A protein surface crowded with glutamates poses a chemical problem: its carboxylates are well hydrated, and a binder that covers them must make up for the water it displaces. The site studied here, on the interferon a3-like protein of Simochromis diagramma, was such a surface, mostly helical and interspersed with arginines and amide side chains. The binder was a 125-residue nanobody.

Target sequence: MPLQDEDKLAFIVQILEEVAALFEEHRSSAPWEENTVENFLNIVNKQAEELRSCIGSHSYTTQKVQRRTEMYFKRLSNEILKKNGYSAEAWETIRNITKDHLSQCGFLVNSLGNAH

Starting nanobody: QVQLQESGGGLVQPGGSLRLSCAASGFTSHLKNVGWFRQAPGKEREFVAASSSSVGTTNYADSVKGRFTISTDNAKNTVYLQMNSLNSGDTAVYYCAATFRYYELMDLEENYSYWGQGTQVTVSS

Modelled complex:
Amino acid sequence: MPLQDEDKLAFIVQILEEVAALFEEHRSSAPWEENTVENFLNIVNKQAEELRSCIGSHSYTTQKVQRRTEMYFKRLSNEILKKNGYSAEAWETIRNITKDHLSQCGFLVNSLGNAH
Amino acid sequence: QVQLQESGGGLVQPGGSLRLSCAASGFTSHLKNVGWFRQAPGKEREFVAASSSSVGTTNYADSVKGRFTISTDNAKNTVYLQMNSLNSGDTAVYYCAATFRYYELMDLEENYSYWGQGTQVTVSS
């Protein structure tokens, strides 16, 4: 079902926050330069803060979606990063998945660059 | 890596005051929710106070409302708990908790990703 405008904004903010948390919590294993990850986190967090200032508190229905979304991102870290030993290939898979999510929210993850 | 370090605990007489501090470090992101929990000997850990920078709200357990105040210094990444009018029921180890995720229910332990090691507060005559 389509979300209301405020619910869409709240969901977008949550996606931004979950992406930031995923990269922050595992950044020491990431293959990119430290300042590349820092720049990406600053961009994502700034956008989340700006959008959050435009919305009020979530409904309890949003809280149920929030928990489901959190579990999805925890599965991404467990099944892709941890299970594959935090390899560069696993991180590239995470980068592509998060790029797709951020593109749906109208954002780009170009600041992370390519790990080689 | 994210680190939370509490300080400011100690021995205090009933009716006295203490100010707890929690220094947070090791991250780029902003903490969305921060809070204090406490655990008395033989009891389960319980919620005390929390603050959300995302929506500018605070929440307090009924047992401390009016006596305790949570605050933050974003420039120092530090969370404070001012505790006034202390009584023997406040004796506990106090834990700082934080997360990069906003949750409306700030009193649930499972909504916090990072925890300090705790600081002892003892209220006795």
């Amino acid at each position: 079902m389509p979300l209301q405008d405020e619910d869409k904004l709240a969901f977008i903010v949550q996606i931004l926050e979950e992406v930031a948390a995923l990269f922050e919590e595992h950044r020491s294993s990431a293959p990119w330069e430290e300042n590349t990850v820092e720049n990406f986190l600053n961009i994502v967090n700034k956008q989340a803060e700006e959008l959050r200032s435009c919305i009020g508190s979530h409904s309890y229905t949003t809280q149920k979606v929030q928990r489901r979304t959190e579990m999805y991102f925890k599965r991404l870290s467990n099944e892709i990063l941890k299970k594959n030993g935090y390899s560069a290939e696993a991180w590239e898979t995470i980068r592509n998945i998060t790029k797709d999510h951020l593109s749906q929210c109208g954002f780009l993850v170009n600041s992370l660059g390519n790990a080689h | 890596q994210v680190q939370l370090q509490e300080s400011g605990g100690g021995l205090v007489q009933p009716g006295g005051s203490l100010r707890l501090s929690c220094a947070a470090s090791g991250f780029t992101s902003h903490l969305k929710n921060v809070g204090w929990f406490r655990q008395a000997p033989g009891k389960e850990r319980e919620f005390v106070a929390a603050s959300s920078s995302s929506v500018g709200t605070t929440n307090y357990a009924d047992s401390v409302k009016g006596r305790f105040t949570i605050s933050t210094d974003n420039a120092k990444n530090t969370v404070y708990l001012q505790m006034n009018s202390l009584n023997s029921g406040d004796t506990a180890v106090y834990y700082c908790a934080a997360t990069f995720r906003y949750y409306e229910l700030m009193d649930l332990e499972e909504n916090y990703s990072y925890w300090g090691q705790g600081t002892q507060v003892t209220v006795s005559s």

All structures were modeled, and every effect on binding was predicted rather than measured. Residues are numbered sequentially along each chain, not by an antibody scheme.

The starting nanobody engaged the target through its CDR1 and CDR3 loops. In CDR1, Phe27, Thr28 and Ser29 gathered around target Glu24. In CDR3, Arg101 formed salt bridges with target Glu18 and Glu25, while the neighboring Phe100, Tyr102 and Tyr103 reached target Glu24, Glu17 and Glu70, respectively.

## Round 1: Y102I/Y114I

The binder bearing Y102I/Y114I was predicted to underperform the starting design. In CDR3, Ile102 kept the backbone hydrogen bond to target Gln66 and the packing against Arg52, but its backbone no longer bonded to Glu17. Ile114, lacking a hydroxyl, lost the hydrogen bond to target Glu25. The pose shifted, and binder Thr28 lost its contacts. Poorer hydrogen bonding to the glutamates was a plausible cost, although neither mutation was isolated.

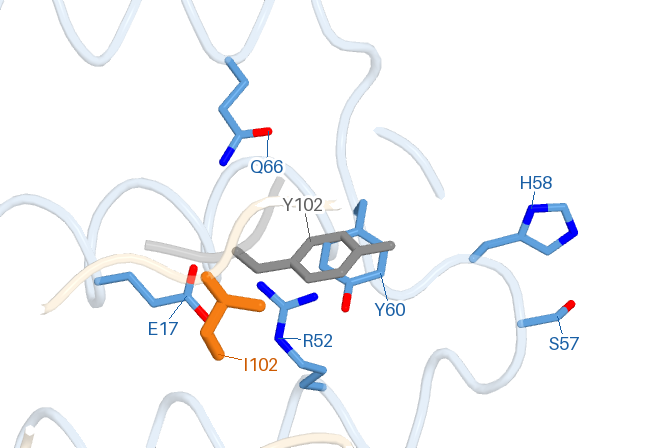
Y102I near target Glu17, Arg52 and Gln66, with the old side chain in gray, the new one in orange and target residues in blue. The close-ups each come from a single predicted structure, whose polar contacts are dashed; the discussion ignores those that don't recur across predictions.

## Round 2: T28I/S29D

After T28I/S29D, predicted affinity was about the same, and the starting design was retained. Both CDR1 positions let go of the target, giving up hydrogen bonds to Glu24, Arg27 and Asn45. Their neighbors may have compensated: binder His30 moved its hydrogen bond from target Glu49 to Glu24, and binder Lys32 gained one to target Asn45.

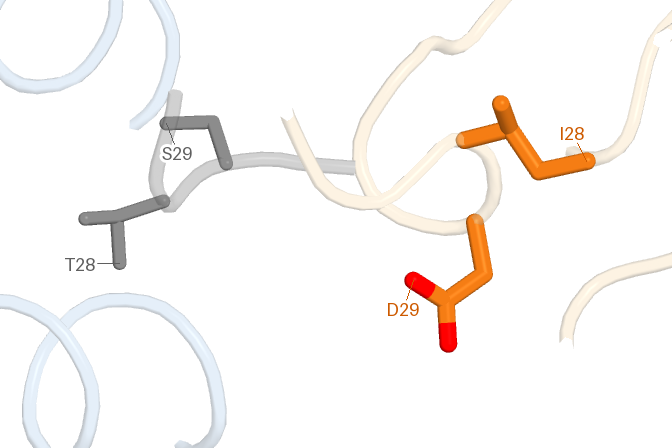
T28I/S29D, with the old binder laid onto the new pose and no target residue close enough to draw.

## Round 3: R101L

With R101L, modeled affinity worsened sharply. Binder Arg101 had paired its positive guanidinium group with target Glu18 and Glu25 and also lain against Glu70. The leucine variant could not be placed reliably on the target, probably because a neutral hydrocarbon offered those carboxylates neither charge nor hydrogen bonds.

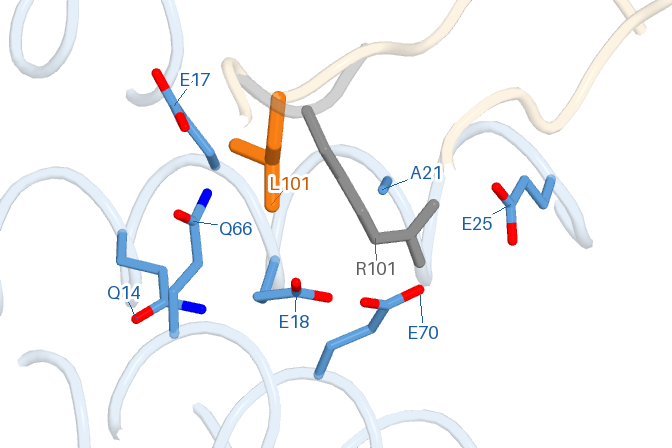
R101L laid onto the earlier pose, among target Glu18, Ala21, Glu25 and Glu70.

## Round 4: F27W

Given F27W, the variant was expected to bind better than the starting design, and it became the best design so far. Binder Phe27 had rested against target Glu24, whereas Trp27 lay against target Arg27, Ser28 and Glu34 and hydrogen-bonded to Glu34. The larger indole, with an NH donor that phenylalanine lacks, appeared to suit this polar patch. The pose also shifted, releasing binder Thr28 and bringing binder His30 against target Leu41 and Asn42.

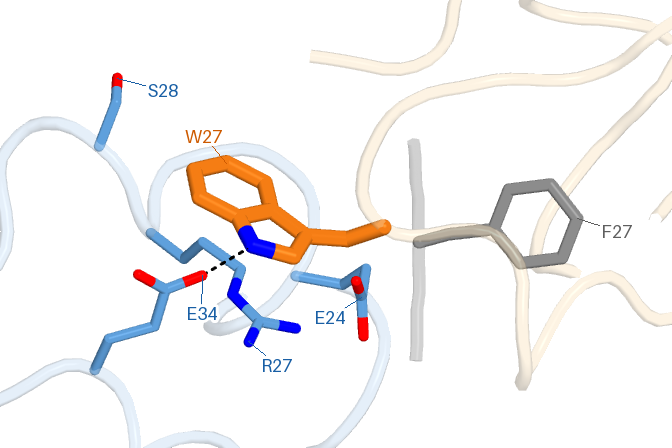
F27W beside target Glu24, Arg27, Ser28 and Glu34.

## Round 5: S29N/S113E

The binder bearing S29N/S113E was predicted to fall far behind the best design so far. Binder Ser29 had been hydrogen-bonded to target Glu38, and Ser113 in CDR3 had grazed target Glu25. No dependable binding geometry emerged for the variant. Repulsion between the added carboxylate and the acidic surface was plausible, but Asn29 could also have contributed.

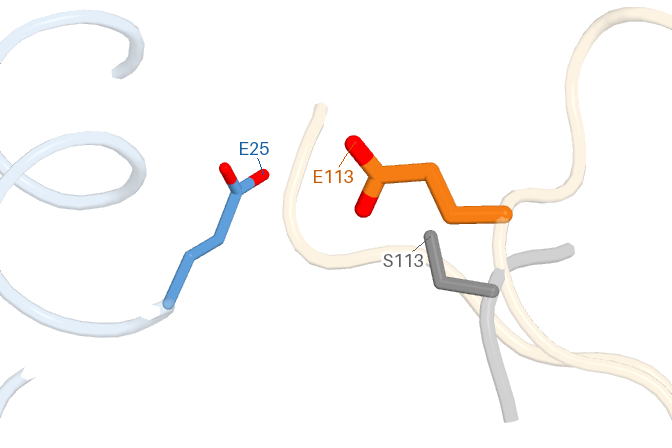
S113E near target Glu25.

## Round 6: W27F/L105D

After W27F/L105D, computed affinity was lower. The restored Phe27 left the patch around target Glu34 for Glu24, binder Thr28 recovered its original contacts, and binder His30 withdrew from target Leu41 and Asn42. CDR3 position 105 made no lasting contact as either residue, so the reversion was the likelier cause.

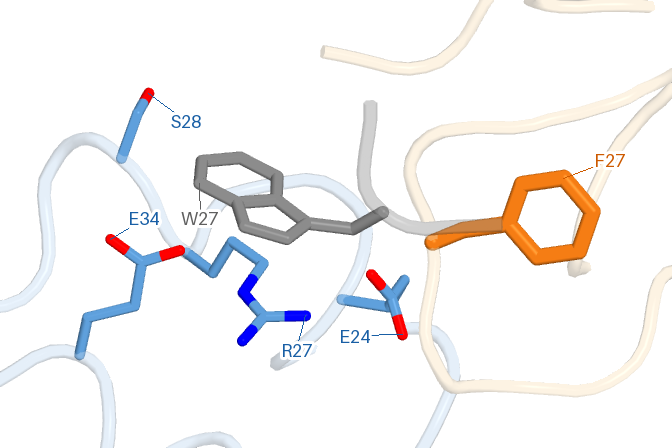
W27F among target Glu24, Arg27, Ser28 and Glu34.

## Round 7: F100N/E104S

With F100N/E104S, predicted affinity dropped steeply. In CDR3, Phe100 had packed against target Glu24, while Glu104 had only brushed target Tyr60. The variant's placement was too uncertain to assign contacts. Losing the aromatic surface next to binder Arg101 may have mattered, but the two mutations could not be separated.

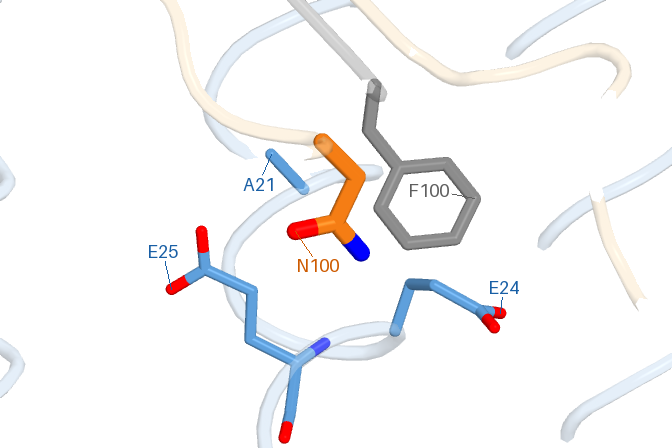
F100N near target Ala21, Glu24 and Glu25.

## Round 8: W27R/F100I

Given W27R/F100I, the variant was expected to bind far more weakly than the best design so far. The mutations removed the indole lying against target Arg27, Ser28 and Glu34 and the phenyl ring against target Glu24, and no convincing complex resulted. Added positive charge was thus no guarantee on this acidic site; the new arginine may have been repelled by the target's own Arg27.

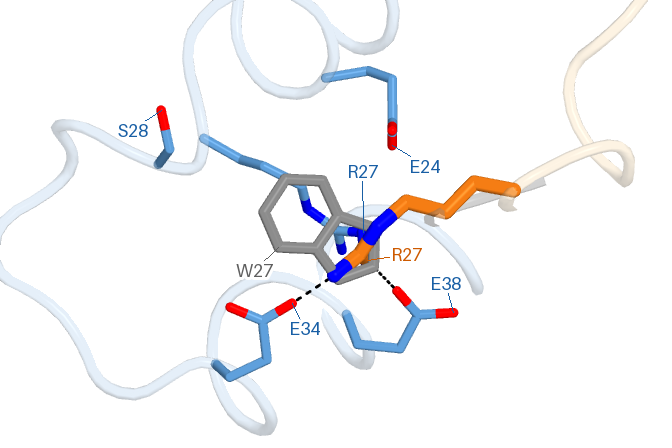
W27R with target Glu24, Arg27, Glu34 and Glu38.

## Round 9: F100W

The binder bearing F100W underperformed the best design so far in predicted binding. Trp100 kept the contact with target Glu24 and spread onto Ala21 and Glu25, while Val55 in CDR2 reached target Arg52. These added contacts did not explain the decline. The bulky indole may have shielded carboxylates from water without bonding to them.

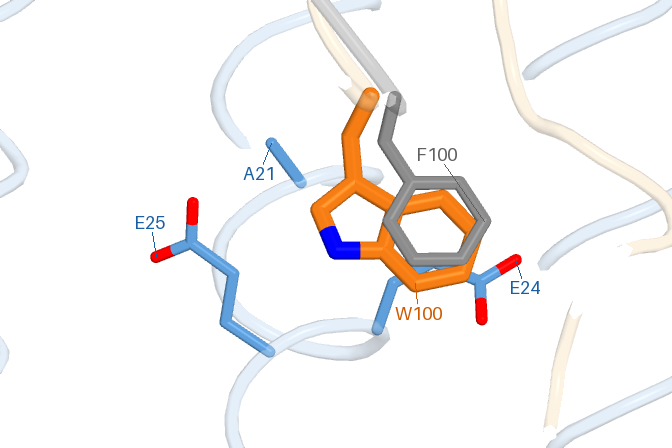
F100W against target Ala21, Glu24 and Glu25.

## Round 10: Y103K/S113P

After Y103K/S113P, modeled affinity was lower. Binder Lys103 replaced the tyrosine's hydrogen bond to target Glu70 with a salt bridge, and Pro113 lost the marginal contact with target Glu25. The pose shifted, separating binder Trp27 from target Arg27 and costing binder His30 its hydrogen bond to target Asn42. That rearrangement, or proline's constraint on the CDR3 backbone, may have outweighed the new charge pair.

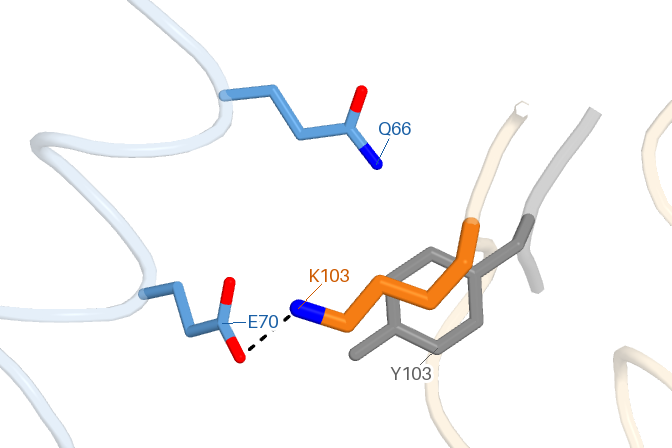
Y103K beside target Gln66 and Glu70.

## Round 11: K32Y/R101Y

With K32Y/R101Y, computed affinity worsened greatly. Lys32 in CDR1 had hydrogen-bonded to target Asn45, and binder Arg101 had bridged target Glu18 and Glu25. The variant had no well-defined position on the target. Tyrosine can donate a hydrogen bond but carries no positive charge, so weakened electrostatic attraction was a reasonable explanation.

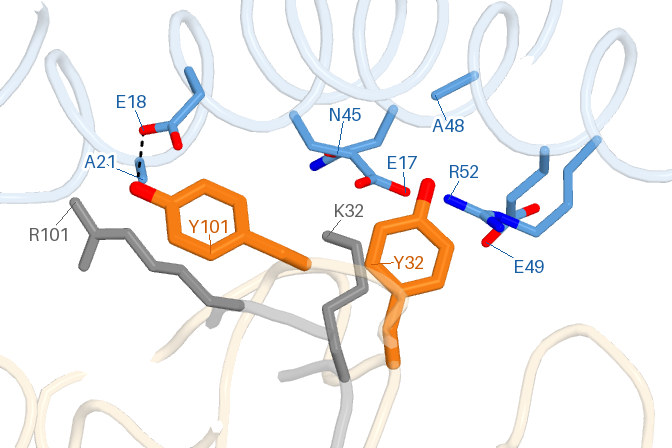
K32Y/R101Y among target Glu17, Glu18, Asn45 and Glu49.

## Round 12: W27F/T57S

Given W27F/T57S, binding was expected to fall short of the best design so far. Position 57 in CDR2 had no persistent target contact before or after. As in round 6, binder Phe27 returned to target Glu24, and binder His30 left target Leu41 and Asn42. Binder Thr28 and Ser29 regained hydrogen bonds to target Glu24, apparently too little to offset the loss of tryptophan.

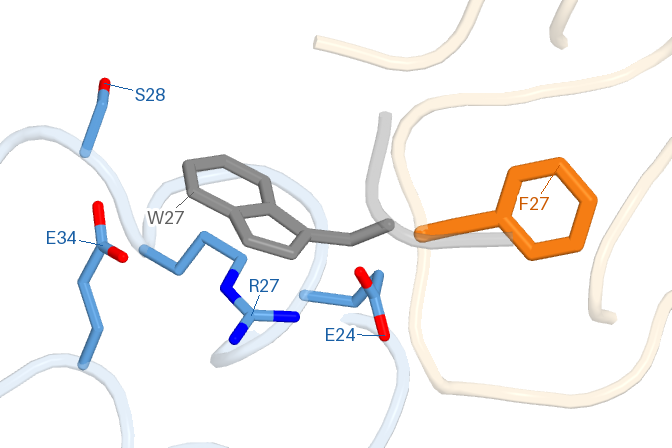
W27F near target Glu24, Arg27, Ser28 and Glu34.

## Round 13: W27Y/E104Y

The binder bearing W27Y/E104Y was predicted to underperform the best design so far. Tyr27 merely skimmed target Glu24 and reproduced none of the indole's contacts, and binder His30 lost its packing against target Asn42. Binder Tyr104 did settle against target Tyr60. The pattern suggested that position 27 depended on tryptophan's size and shape, beyond simply having a ring and a donor.

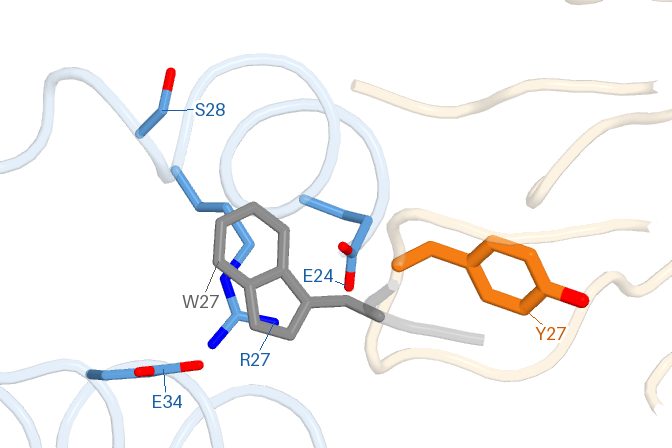
W27Y with target Glu24, Arg27, Ser28 and Glu34.

## Round 14: K32Q

After K32Q, predicted affinity was much lower. Binder Lys32 had hydrogen-bonded to target Asn45, and without it no trustworthy complex was obtained. Because glutamine can also donate hydrogen bonds, this single mutation pointed to lysine's reach or its charge, perhaps felt by nearby target Glu17.

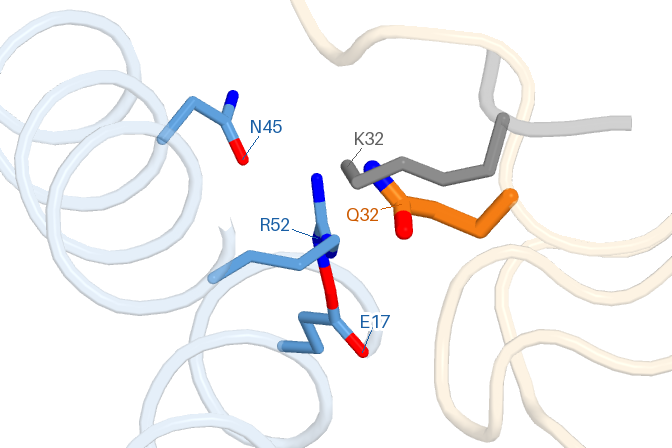
K32Q near target Glu17, Asn45 and Arg52.

## Round 15: F100Y/Y102S

With F100Y/Y102S, modeled affinity improved, and both mutations were carried forward alongside F27W. Binder Tyr100 extended its packing from target Glu24 to Glu25. Binder Ser102 gave up the tyrosine's contacts with target Arg52 and Gln66 but bonded to Glu17 through both backbone and side chain. Binder Val55 and Glu104 also packed against target Arg52 and Tyr60, respectively. A short hydroxyl side chain and a backbone NH can grip a carboxylate together, which may have helped, although neither mutation was tested alone.

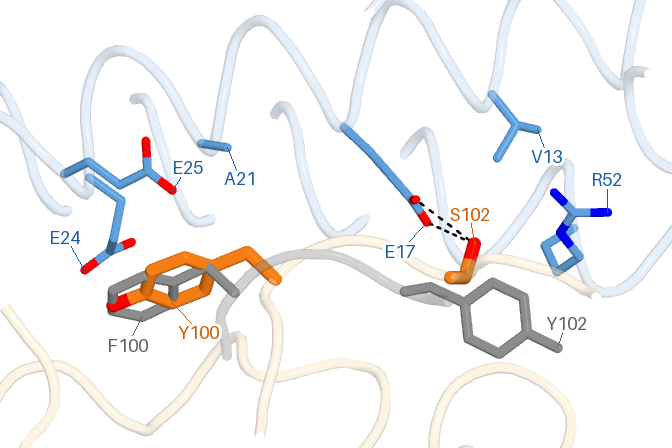
F100Y/Y102S among target Glu17, Glu24, Glu25 and Arg52.

## Round 16: S113H/Y114M

Given S113H/Y114M, the variant was expected to surpass the best design so far in binding, and it took that place. Both old CDR3 residues had made only glancing contact with target Glu25. His113 instead packed against and hydrogen-bonded to target Glu70, whereas Met114 made no stable contact. Binder Tyr103 gained a hydrogen bond to target Glu18 and packing against Glu70, while binder Val55 and Arg101 lost some packing. Closer engagement of these glutamates plausibly explained the pair's benefit.

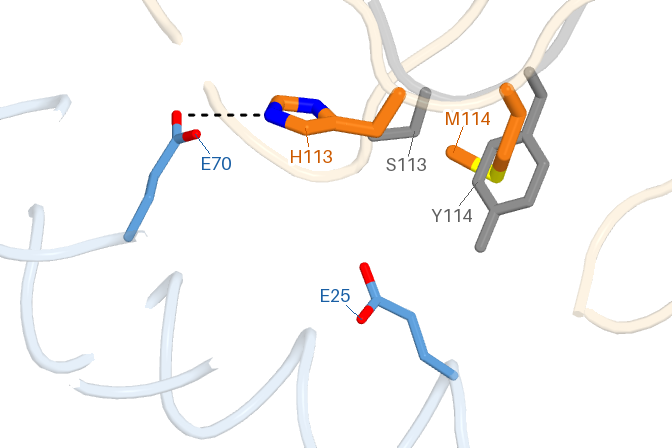
S113H/Y114M with target Glu25 and Glu70.

## Round 17: H113Y

The binder bearing H113Y was predicted to underperform the best design so far by a wide margin. Binder His113 had been bonded to target Glu70, and the tyrosine variant could not be positioned with confidence. The longer phenol probably could not present its donor where the compact imidazole had.

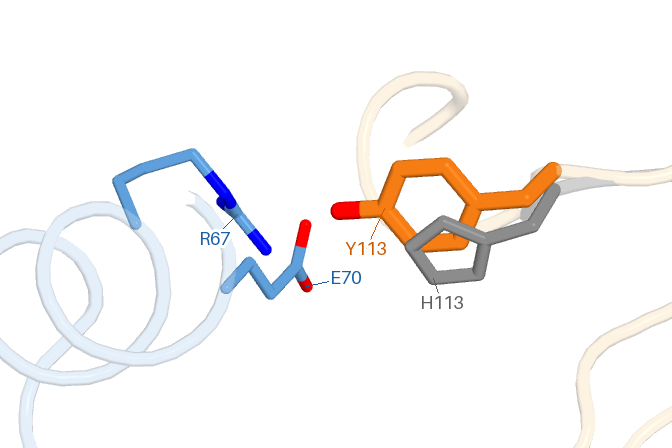
H113Y laid onto the earlier pose, beside target Arg67 and Glu70.

## Round 18: R101L

After R101L, computed affinity was far lower. As in round 3, removing the arginine that bridged target Glu18 and Glu25 left no reliable binding mode. The contacts acquired since then apparently could not replace those salt bridges.

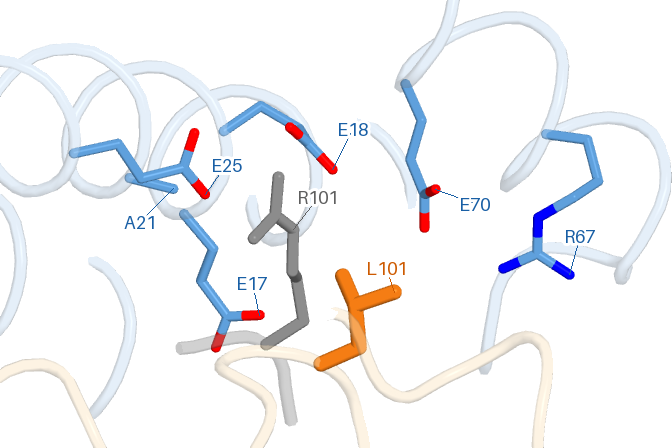
R101L laid onto the earlier pose, near target Glu17, Glu18, Glu25 and Glu70.

## The final design

The best design overall came from round 16. It carried F27W/F100Y/Y102S/S113H/Y114M and was predicted to bind far better than the starting nanobody, with a confidently modeled interface.

Final sequence: QVQLQESGGGLVQPGGSLRLSCAASGWTSHLKNVGWFRQAPGKEREFVAASSSSVGTTNYADSVKGRFTISTDNAKNTVYLQMNSLNSGDTAVYYCAATYRSYELMDLEENYHMWGQGTQVTVSS

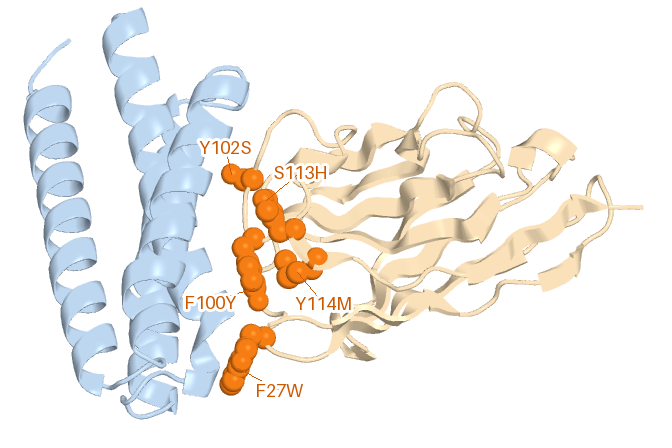
The final complex, with the target in pale blue, the binder in pale orange and the mutated side chains as orange spheres.

## What the target wanted from a binder

The predictions favored positive charges and hydrogen-bond donors at specific binder positions. In CDR3, these were arginine at 101 for target Glu18 and Glu25, histidine at 113 for Glu70, and tyrosine at 103 for Glu18 and Glu70. Serine at 102, facing target Glu17, was favored together with tyrosine at 100, lying over Ala21 and Glu24. In CDR1, the models preferred lysine at 32 for target Asn45 and tryptophan at 27 against target Arg27 and Glu34, with binder His30 resting on target Leu41 and Asn42.

The predictions argued most clearly against neutral replacements for binder Lys32 or Arg101, a smaller ring at 27, tryptophan at 100 and tyrosine at 113. Evidence against nonaromatic residues at 100, and against glutamate or proline at 113, came only from paired mutations. Neither broader packing nor an added salt bridge ensured better predicted binding; the favored side chains matched the target's polar groups in size and placement as well as in chemistry.